Mutating a nanobody against an OmpH family protein

The target is an OmpH family outer membrane protein from a Saprospiraceae bacterium: MKHLFMVFFLFFIGFTMNGQKNITFINQQVENLEIQLVKKGEHLKLTTLQLEELSKIFNEKFERVQTVLAKYSVKSEVSKEMTKIEDEFTPKVESILTFNQRLALHNERKKPVKSSLE

The starting nanobody, numbered sequentially along its chain: QVQLVESGGGLVQAGGSLRLSCAASGNIRSVRTMGWYRQTPGSQRELVATILLFPGPNAGNTNYVDSVKGRFTISGDNAKNTVYLQMSSLKPEDTAVYYCNLREIVVTEVKRYEYWGQGTQVTVSS

Here is the predicted structure of the unmutated complex.
């Protein structure tokens, strides 16, 4: 399973059928990221400049997700392509975070995690 | 504007339970995070639990600080814009003012909106 800051996979698939917008997708990605940061301290919340840059990154991610959903209908193929998207965009997101923000997110990787697949 | 109204605080013996409620009023229809923070005198507010809320029937992810995992449960009623914190196995160190929080990031404005309740006292006697 992906790390904690990549937890949107199942939610992501269920939501992208809505023609309402890239805006809703972007808001969900940003909110989830901010919560993962704020868990480690309120001072780690995203800055205004980071919000602006993340909006561009997540808009690009949204367009890539729409392309996958338009091209693939088999669940395993969609899942494989979504993993590729997560692998591509995780470094882009991390490149705009501060060192302390990245450290806060990565500290969860050292804990034993539940192995339940739900 | 958004207003948050907490209820459910009080005095309880160690090992007991309380259920906090936070009702949000105002025109909130977008993705937002609601949750609970707590504060003791002389300390900064500490995150307790959050829940991601968005349009649709399924509530999003929940998050907890480690000290309350397994004892506290956050849940939401998206239709009522209300969140609940079920607190069980309460300890004296859970004594604090508990504040409801709502955070809404509006990316088209590049802006964060954040709202707090006035707080509700939880006192756990030993």
């Amino acid at each position: 399973m992906k790390h904690l800051f990549m937890v949107f996979f199942l939610f992501f698939i269920g939501f992208t059928m809505n023609g309402q917008k890239n805006i809703t997708f972007i808001n969900q990605q940003v909110e989830n990221l901010e919560i993962q940061l704020v868990k480690k301290g309120e001072h780690l919340k995203l800055t205004t400049l980071q919000l602006e840059e993340l909006s561009k990154i997540f808009n690009e991610k949204f367009e890539r997700v729409q392309t996958v959903l338009a091209k693939y209908s088999v669940k395993s193929e969609v899942s494989k392509e979504m993993t590729k998207i997560e692998d591509e965009f995780t470094p882009k997101v991390e490149s705009i975070l501060t060192f302390n923000q990245r450290l806060a997110l990565h500290n969860e990787r050292k804990k034993p995690v539940k192995s339940s697949l739900e | 504007q958004v207003q948050l109204v907490e209820s459910g605080g009080g005095l309880v013996q160690a090992g007991g339970s309380l259920r906090l409620s936070c009702a949000a009023s105002g025109n909130i229809r977008s993705v937002r995070t609601m949750g609970w923070y707590r504060q003791t005198p002389g300390s900064q507010r500490e995150l307790v639990a959050t829940i991601l809320l968005f349009p649709g029937p399924n509530a999003g992810n929940t998050n907890y600080v480690d000290s309350v995992k397994g004892r506290f449960t956050i849940s939401g009623d998206n239709a009522k814009n209300t969140v609940y914190l079920q607190m069980s196995s309460l300890k004296p160190e859970d004594t604090a003012v508990y504040y409801c929080n709502l955070r809404e990031i509006v990316v088209t404005e590049v802006k964060r909106y954040e709202y707090w309740g006035q707080g509700t006292q939880v006192t756990v006697s030993s």

All structures and changes in binding described here are computed, not measured.

Mutant 1. The binder mutations are T33M, V107Q and R112Y. In CDR1, T33 hydrogen-bonds to target E31 and touches I35. In CDR3, V107 rests against target I26 and N27, while R112 forms a salt bridge with target E34. Introduce all three and what you get is a predicted decline in binding, so the starting design remains the current lead. No reliable pose emerges, although losing the salt bridge is one plausible cost.

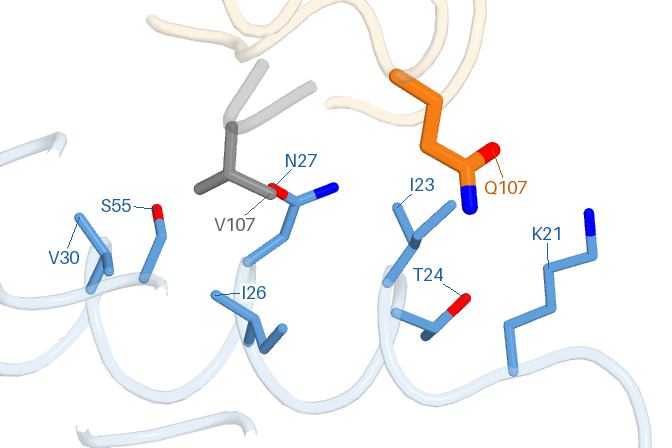
V107Q overlaid on the earlier pose near target I26, N27 and V30, with the old side chain gray, the new one orange and target residues blue. Throughout, dashed lines are the polar contacts of just the one model drawn; the discussion ignores those that don't recur across predictions.

Mutant 2. G56E and N58G alter CDR2 residues with no stable target contact, and T108E replaces a CDR3 residue lying against target I23. Applied to the current lead, they are predicted to favor binding, and all are kept. E56 grazes target F15, G58 stays clear, and E108 brushes target I23 and N27. Such light contacts do not explain the gain.

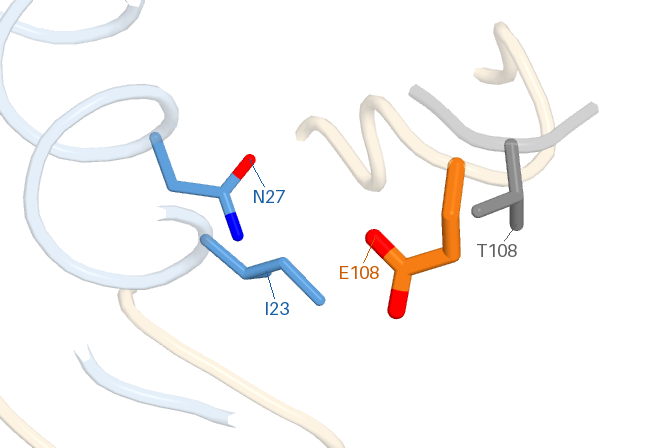
T108E beside target I23 and N27.

Mutant 3. Next come S30P, F54Q and V110P. In the current lead, S30 hydrogen-bonds to target N27, F54 leans on target Q28, and V110 meets target T48 and E52. Introduced into this binder, the set is a predicted improvement and is carried forward. P30 loses its contact and V107 loses a backbone bond to target N27, but Q54 adds a hydrogen bond to target Q28 and P110 also reaches target L51. The prolines may stiffen their loops as well.

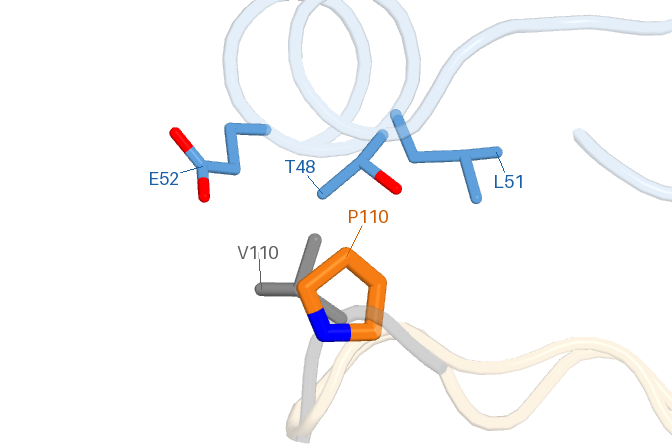
V110P against target T48, L51 and E52.

Mutant 4. R32K changes a residue that grazes target E31. Q54F and P110V restore the original residues facing target Q28 and the target's T48, L51 and E52 patch, respectively. Together they probably make no difference to predicted binding, and the current lead stands. K32 still grazes E31, F54 moves to target F8, and V110 covers the same patch as proline. Neither Q54 nor P110 appears essential.

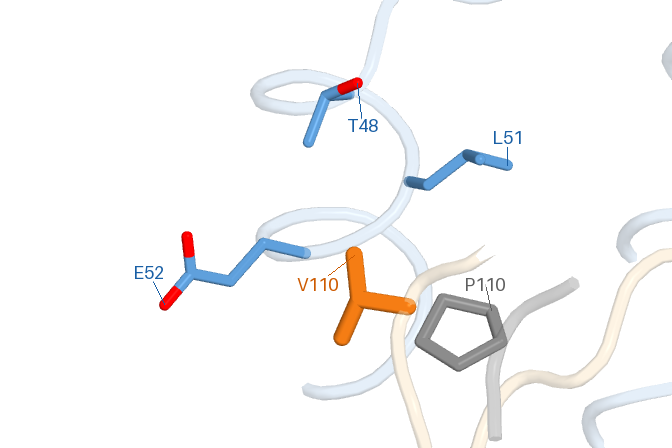
P110V against target T48, L51 and E52.

Mutant 5. R29K, R32S and R112F replace three arginines. R29 brushes target I23 and N27, and R32 brushes target E31. R112 pairs with target E34 and hydrogen-bonds to the backbone of L46, despite the like charge of nearby K45. Introduce these mutations and you get a steep predicted decline, with no dependable pose, so they are discarded. Phenylalanine, like the earlier tyrosine, cannot form the salt bridge, which may contribute.

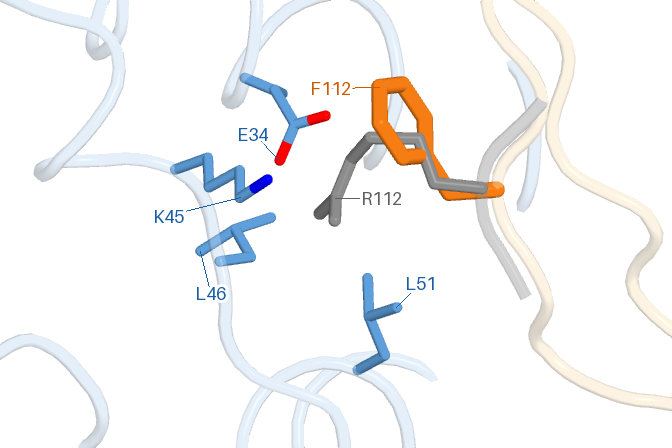
R112F overlaid on the earlier pose near target E34, K45, L46 and L51.

Mutant 6. This combines R32G, at the edge of target E31, with Q54E, at the hydrogen bond to target Q28, and I105Q. In CDR3, I105 nestles among target V30, E31, E34 and L51, its backbone bonded to E31. Applied to the current lead, the trio strongly disfavors predicted binding and is dropped. The model finds no convincing pose. A polar amide may suit the V30 and L51 surface poorly, and the added negative charge could be unwelcome near an acidic helix.

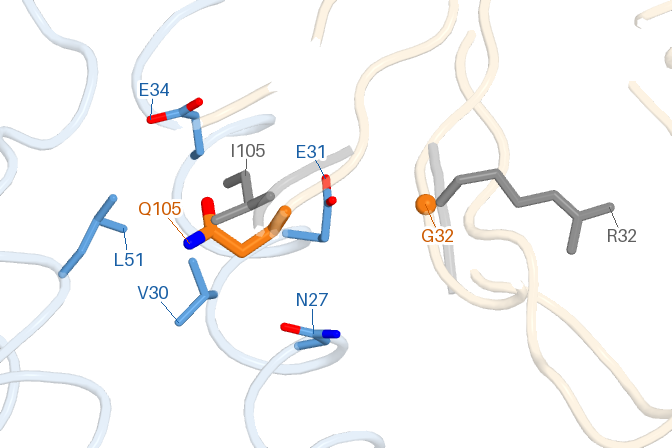
I105Q and R32G overlaid on the earlier pose near target V30, E31, E34 and L51.

Mutant 7. R32A, I105L and P110G affect the light touch on target E31, the packing around target V30, and the contact with target T48, L51 and E52, respectively. Introduced into this binder, they are a major predicted setback and are not kept. The pose shifts: A32 loses contact, L105 leaves target E31 and E34, G110 only skims the surface, and V107 leaves target N27 and V30. Isoleucine's shape may matter beyond its hydrophobicity, though glycine could also loosen the loop.

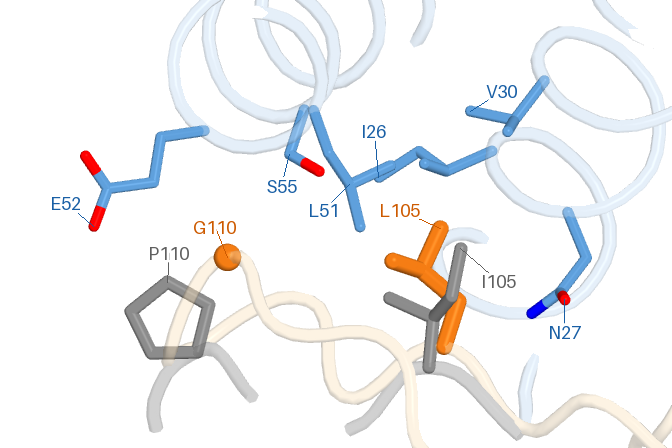
I105L and P110G near target V30, L51 and E52, with the old binder overlaid on the new pose.

Mutant 8. The mutations are T33S, L52G and Q54Y. T33 bonds to target E31, L52 in CDR2 rests against that same residue, and Q54 bonds to target Q28. The combination probably impairs binding in the model, so the current lead stays. S33 retains threonine's contacts, G52 only grazes target I35, and Y54 meets target F15 and Q28 without the hydrogen bond. Contacts gained elsewhere apparently fail to offset the loss of leucine's bulk or glutamine's bond.

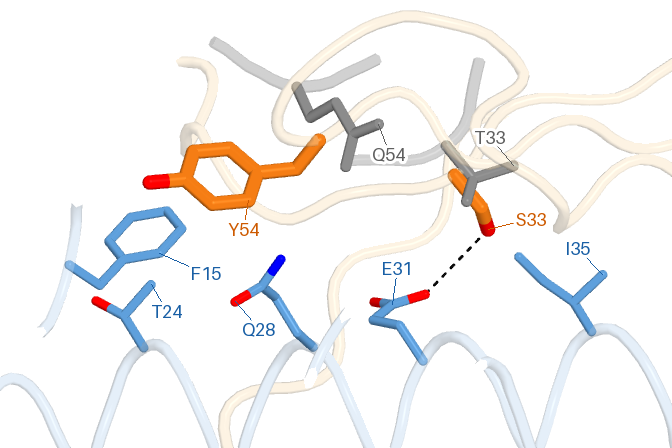
Q54Y and T33S near target F15, Q28, E31 and I35.

Mutant 9. V31T alters a residue against target T24, N27 and Q28. T33V replaces the hydroxyl bonded to target E31, and P110R changes the residue over target T48, L51 and E52. Introduce them and the result is a large predicted decline, without a trustworthy pose, and none is retained. A long, charged arginine may fit badly over L51, but the cause is unresolved.

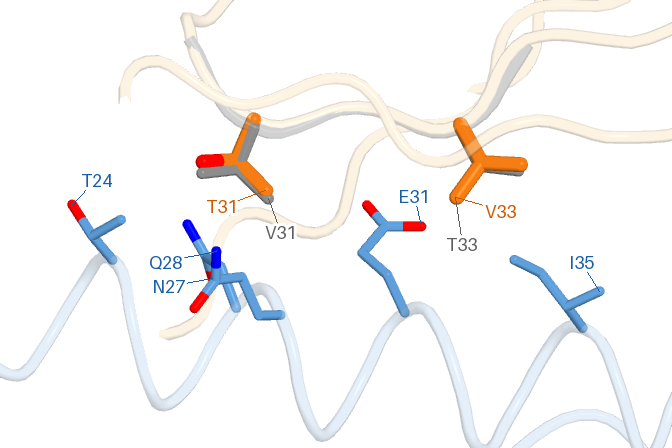
V31T and T33V overlaid on the earlier pose near target N27, Q28, E31 and I35.

Mutant 10. V31L enlarges the residue facing target T24, N27 and Q28, while L52I reshapes the one on target E31. Applied to the current lead, the pair is predicted to disfavor binding and is set aside. L31 loses T24 and I52 trades E31 for target I35, although binder E114 gains a salt bridge with target K45. Even conservative hydrophobic swaps seem able to disturb the fit here.

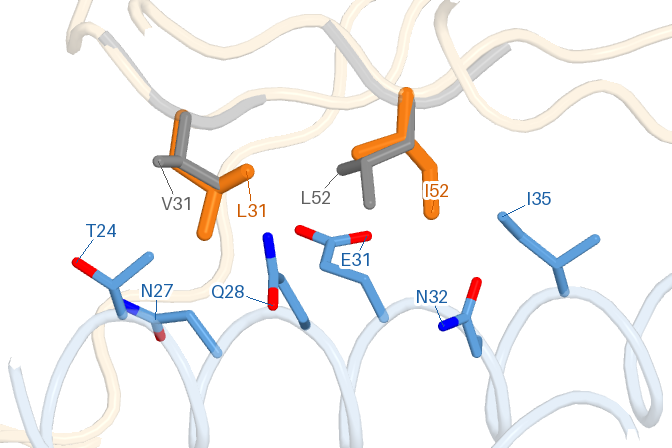
V31L and L52I near target N27, Q28, E31 and I35, with the old binder overlaid on the new pose.

Mutant 11. T33Q replaces the threonine contacting target E31 and I35, and E104Q neutralizes a CDR3 residue grazing E31. Introduced into this binder, they improve predicted binding and enter the current lead. Q33 keeps I35 but loses the E31 hydrogen bond, which is therefore dispensable here. R29 and the I105 backbone gain bonds to target N27, and L52 reaches target I35. Q104 still grazes E31, so relief of charge repulsion is a possible reason.

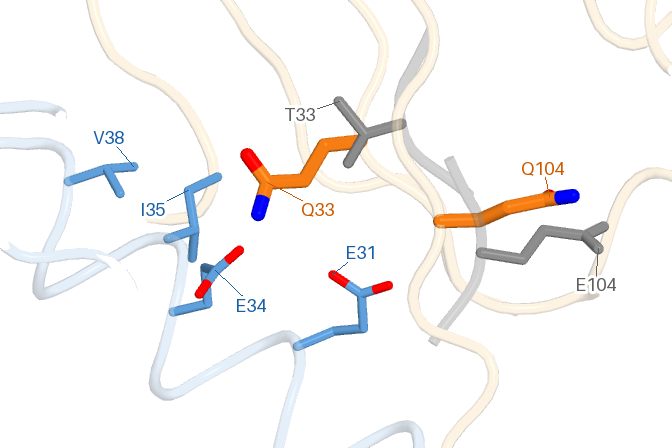
T33Q and E104Q near target E31, E34 and I35.

Mutant 12. I105L reshapes the residue among target V30, E31, E34 and L51, and V107A trims the one against target I26, N27 and V30. They probably impair binding severely, by this prediction, and are rejected. No reliable pose remains. Both remove beta-branched side chains, which may brace CDR3 while filling the helix's hydrophobic face.

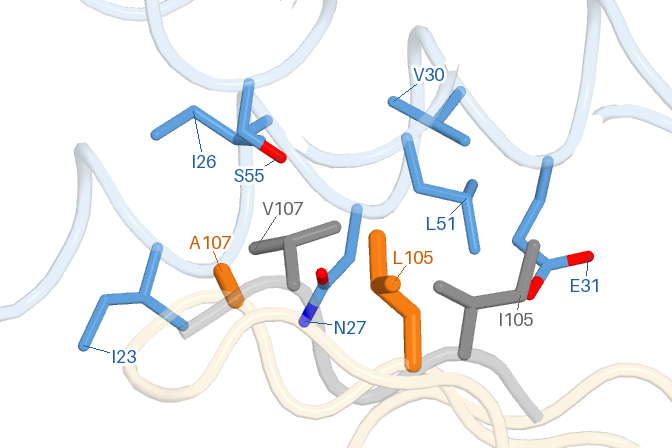
I105L and V107A near target I26, N27, V30 and L51.

Mutant 13. P57A changes a CDR2 residue with no lasting contact, and P110W enlarges the residue on target L51 and E52. Introduce both and you get no appreciable shift in predicted binding, leaving the current lead in place. A57 stays clear and W110 meets the same target residues as proline. The site seems to have room for bulk without rewarding it.

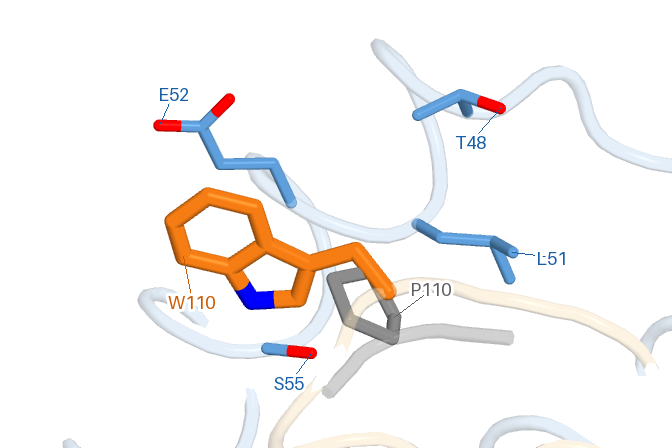
P110W near target T48, L51, E52 and S55.

Mutant 14. P55H alters a CDR2 residue without steady contact, and V107Q changes the valine against target I26, N27 and V30. Applied to the current lead, they heavily disfavor predicted binding and are dropped. The pose is uncertain. Glutamine may be too long and polar for this patch, although losing P55 could also reshape CDR2.

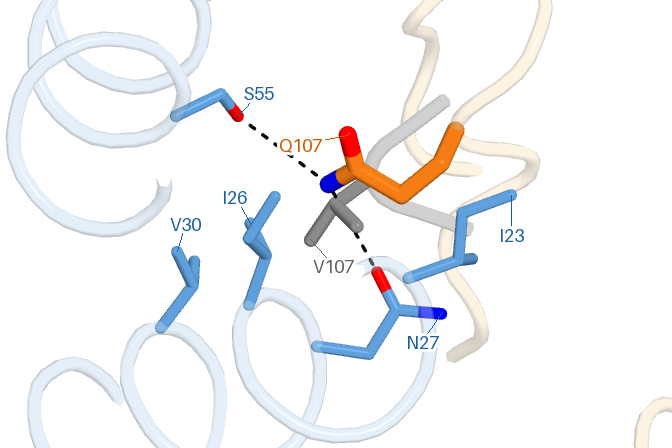
V107Q near target I26, N27 and V30.

Mutant 15. The mutations are L52F, P57R and P110A. L52 now lies against target E31, N32 and I35, P57 has no stable contact, and P110 covers target L51 and E52. Introduced into this binder, they are a large predicted setback and are discarded. F52 keeps leucine's partners, R57 brushes target L10, and A110 loses L51. Q33 also leaves target I35, and Q54 loses a hydrogen bond to target N32. Phenylalanine may crowd its neighbors, while alanine may be too small.

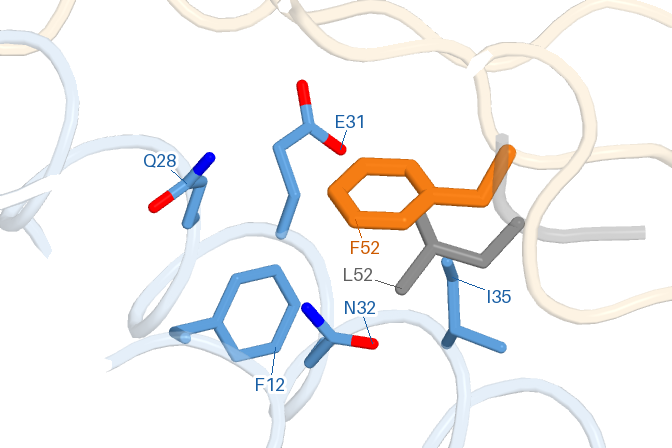
L52F near target E31, N32 and I35.

Mutant 16. V31S shrinks a residue now touching target Q28 and E31, and E114D shortens a CDR3 residue with no steady contact. They probably improve binding, according to the model, and join the current lead. S31 touches only E31 and D114 stays clear. A small polar residue may sit more comfortably beside the glutamate, but the contacts offer no clear explanation.

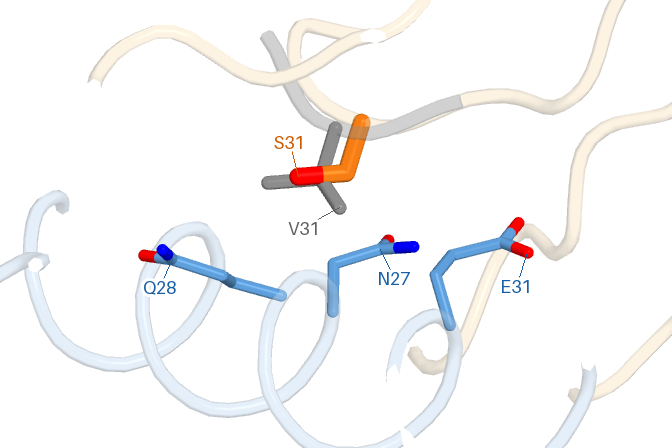
V31S near target N27, Q28 and E31.

Mutant 17. R32I replaces the arginine grazing target E31, and V107N the valine against target I26, N27 and V30. Introduce the pair and what you get is a sharp predicted decline, so neither is kept. No credible pose is found. The loss could come from putting an amide against hydrophobic residues, from removing a positive charge near E31, or from both.

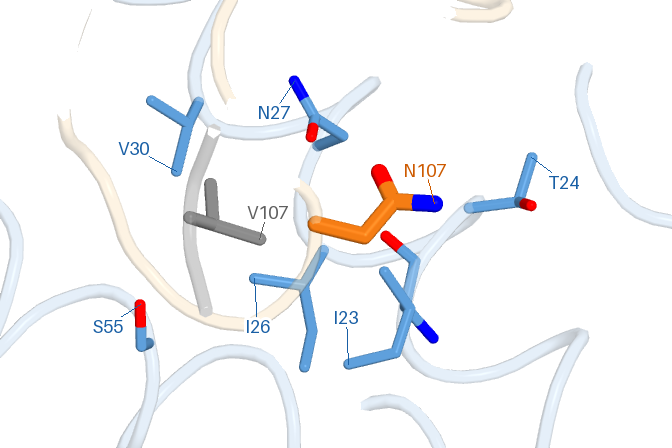
V107N overlaid on the earlier pose near target I26, N27 and V30.

Mutant 18. I51R changes a residue skimming target I35, Q54L one contacting target Q28 and N32, and I105W the isoleucine among target V30, E31, E34 and L51. Applied to the current lead, they strongly disfavor predicted binding and are rejected. There is no dependable pose. Tryptophan may overfill a site shaped for isoleucine, and arginine at 51 could disturb the nanobody's fold.

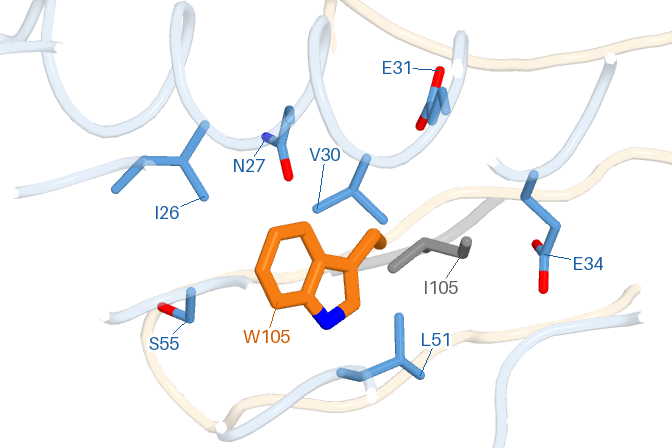
I105W near target V30, E31, E34 and L51.

The best design is mutant 16, with a confidently modelled interface and far better predicted binding than the start. It carries S30P, V31S, T33Q, F54Q, G56E, N58G, E104Q, T108E, V110P and E114D.

Its sequence is: QVQLVESGGGLVQAGGSLRLSCAASGNIRPSRQMGWYRQTPGSQRELVATILLQPEPGAGNTNYVDSVKGRFTISGDNAKNTVYLQMSSLKPEDTAVYYCNLRQIVVEEPKRYDYWGQGTQVTVSS

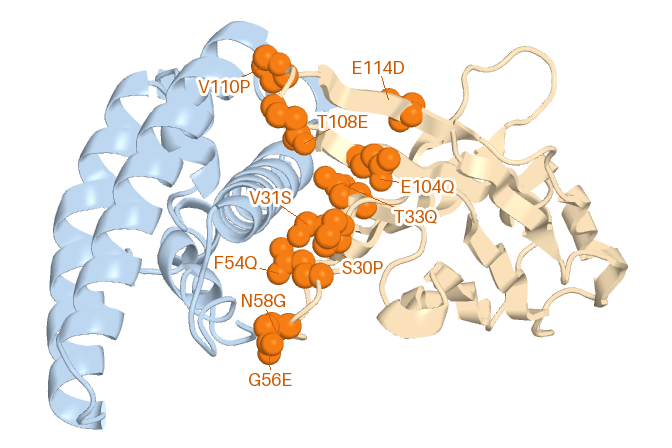
The final complex, with the target pale blue, the binder pale orange and side chains that differ from the start as orange spheres.

Because mutations always came in groups, what this target wants at any one position is an inference. The predictions favor beta-branched hydrophobic residues in CDR3: I105 and V107 cover target I26, V30 and L51, and the I105 backbone bonds to target N27 and E31. They also favor keeping R112, paired with target E34. Every mutant that changed one of these three fared worse. Binder R103, paired with target E42, and N61, bonded to target N32 and Q36, also contribute contacts but were never varied.

Along the target helix from Q28 to I35, the predictions favor leucine at binder 52, with polar S31, Q33 and Q54 and an uncharged Q104, although phenylalanine also appears tolerated at 54. Binder 110 seems to need enough nonpolar surface to cover target L51, as proline, valine and tryptophan provide, whereas glycine, alanine and arginine appeared only in much poorer designs. The predictions likewise argue for keeping a positive charge at binder 32, and against putting polar, smaller or bulkier side chains at 105 and 107 or aromatic ones at 112.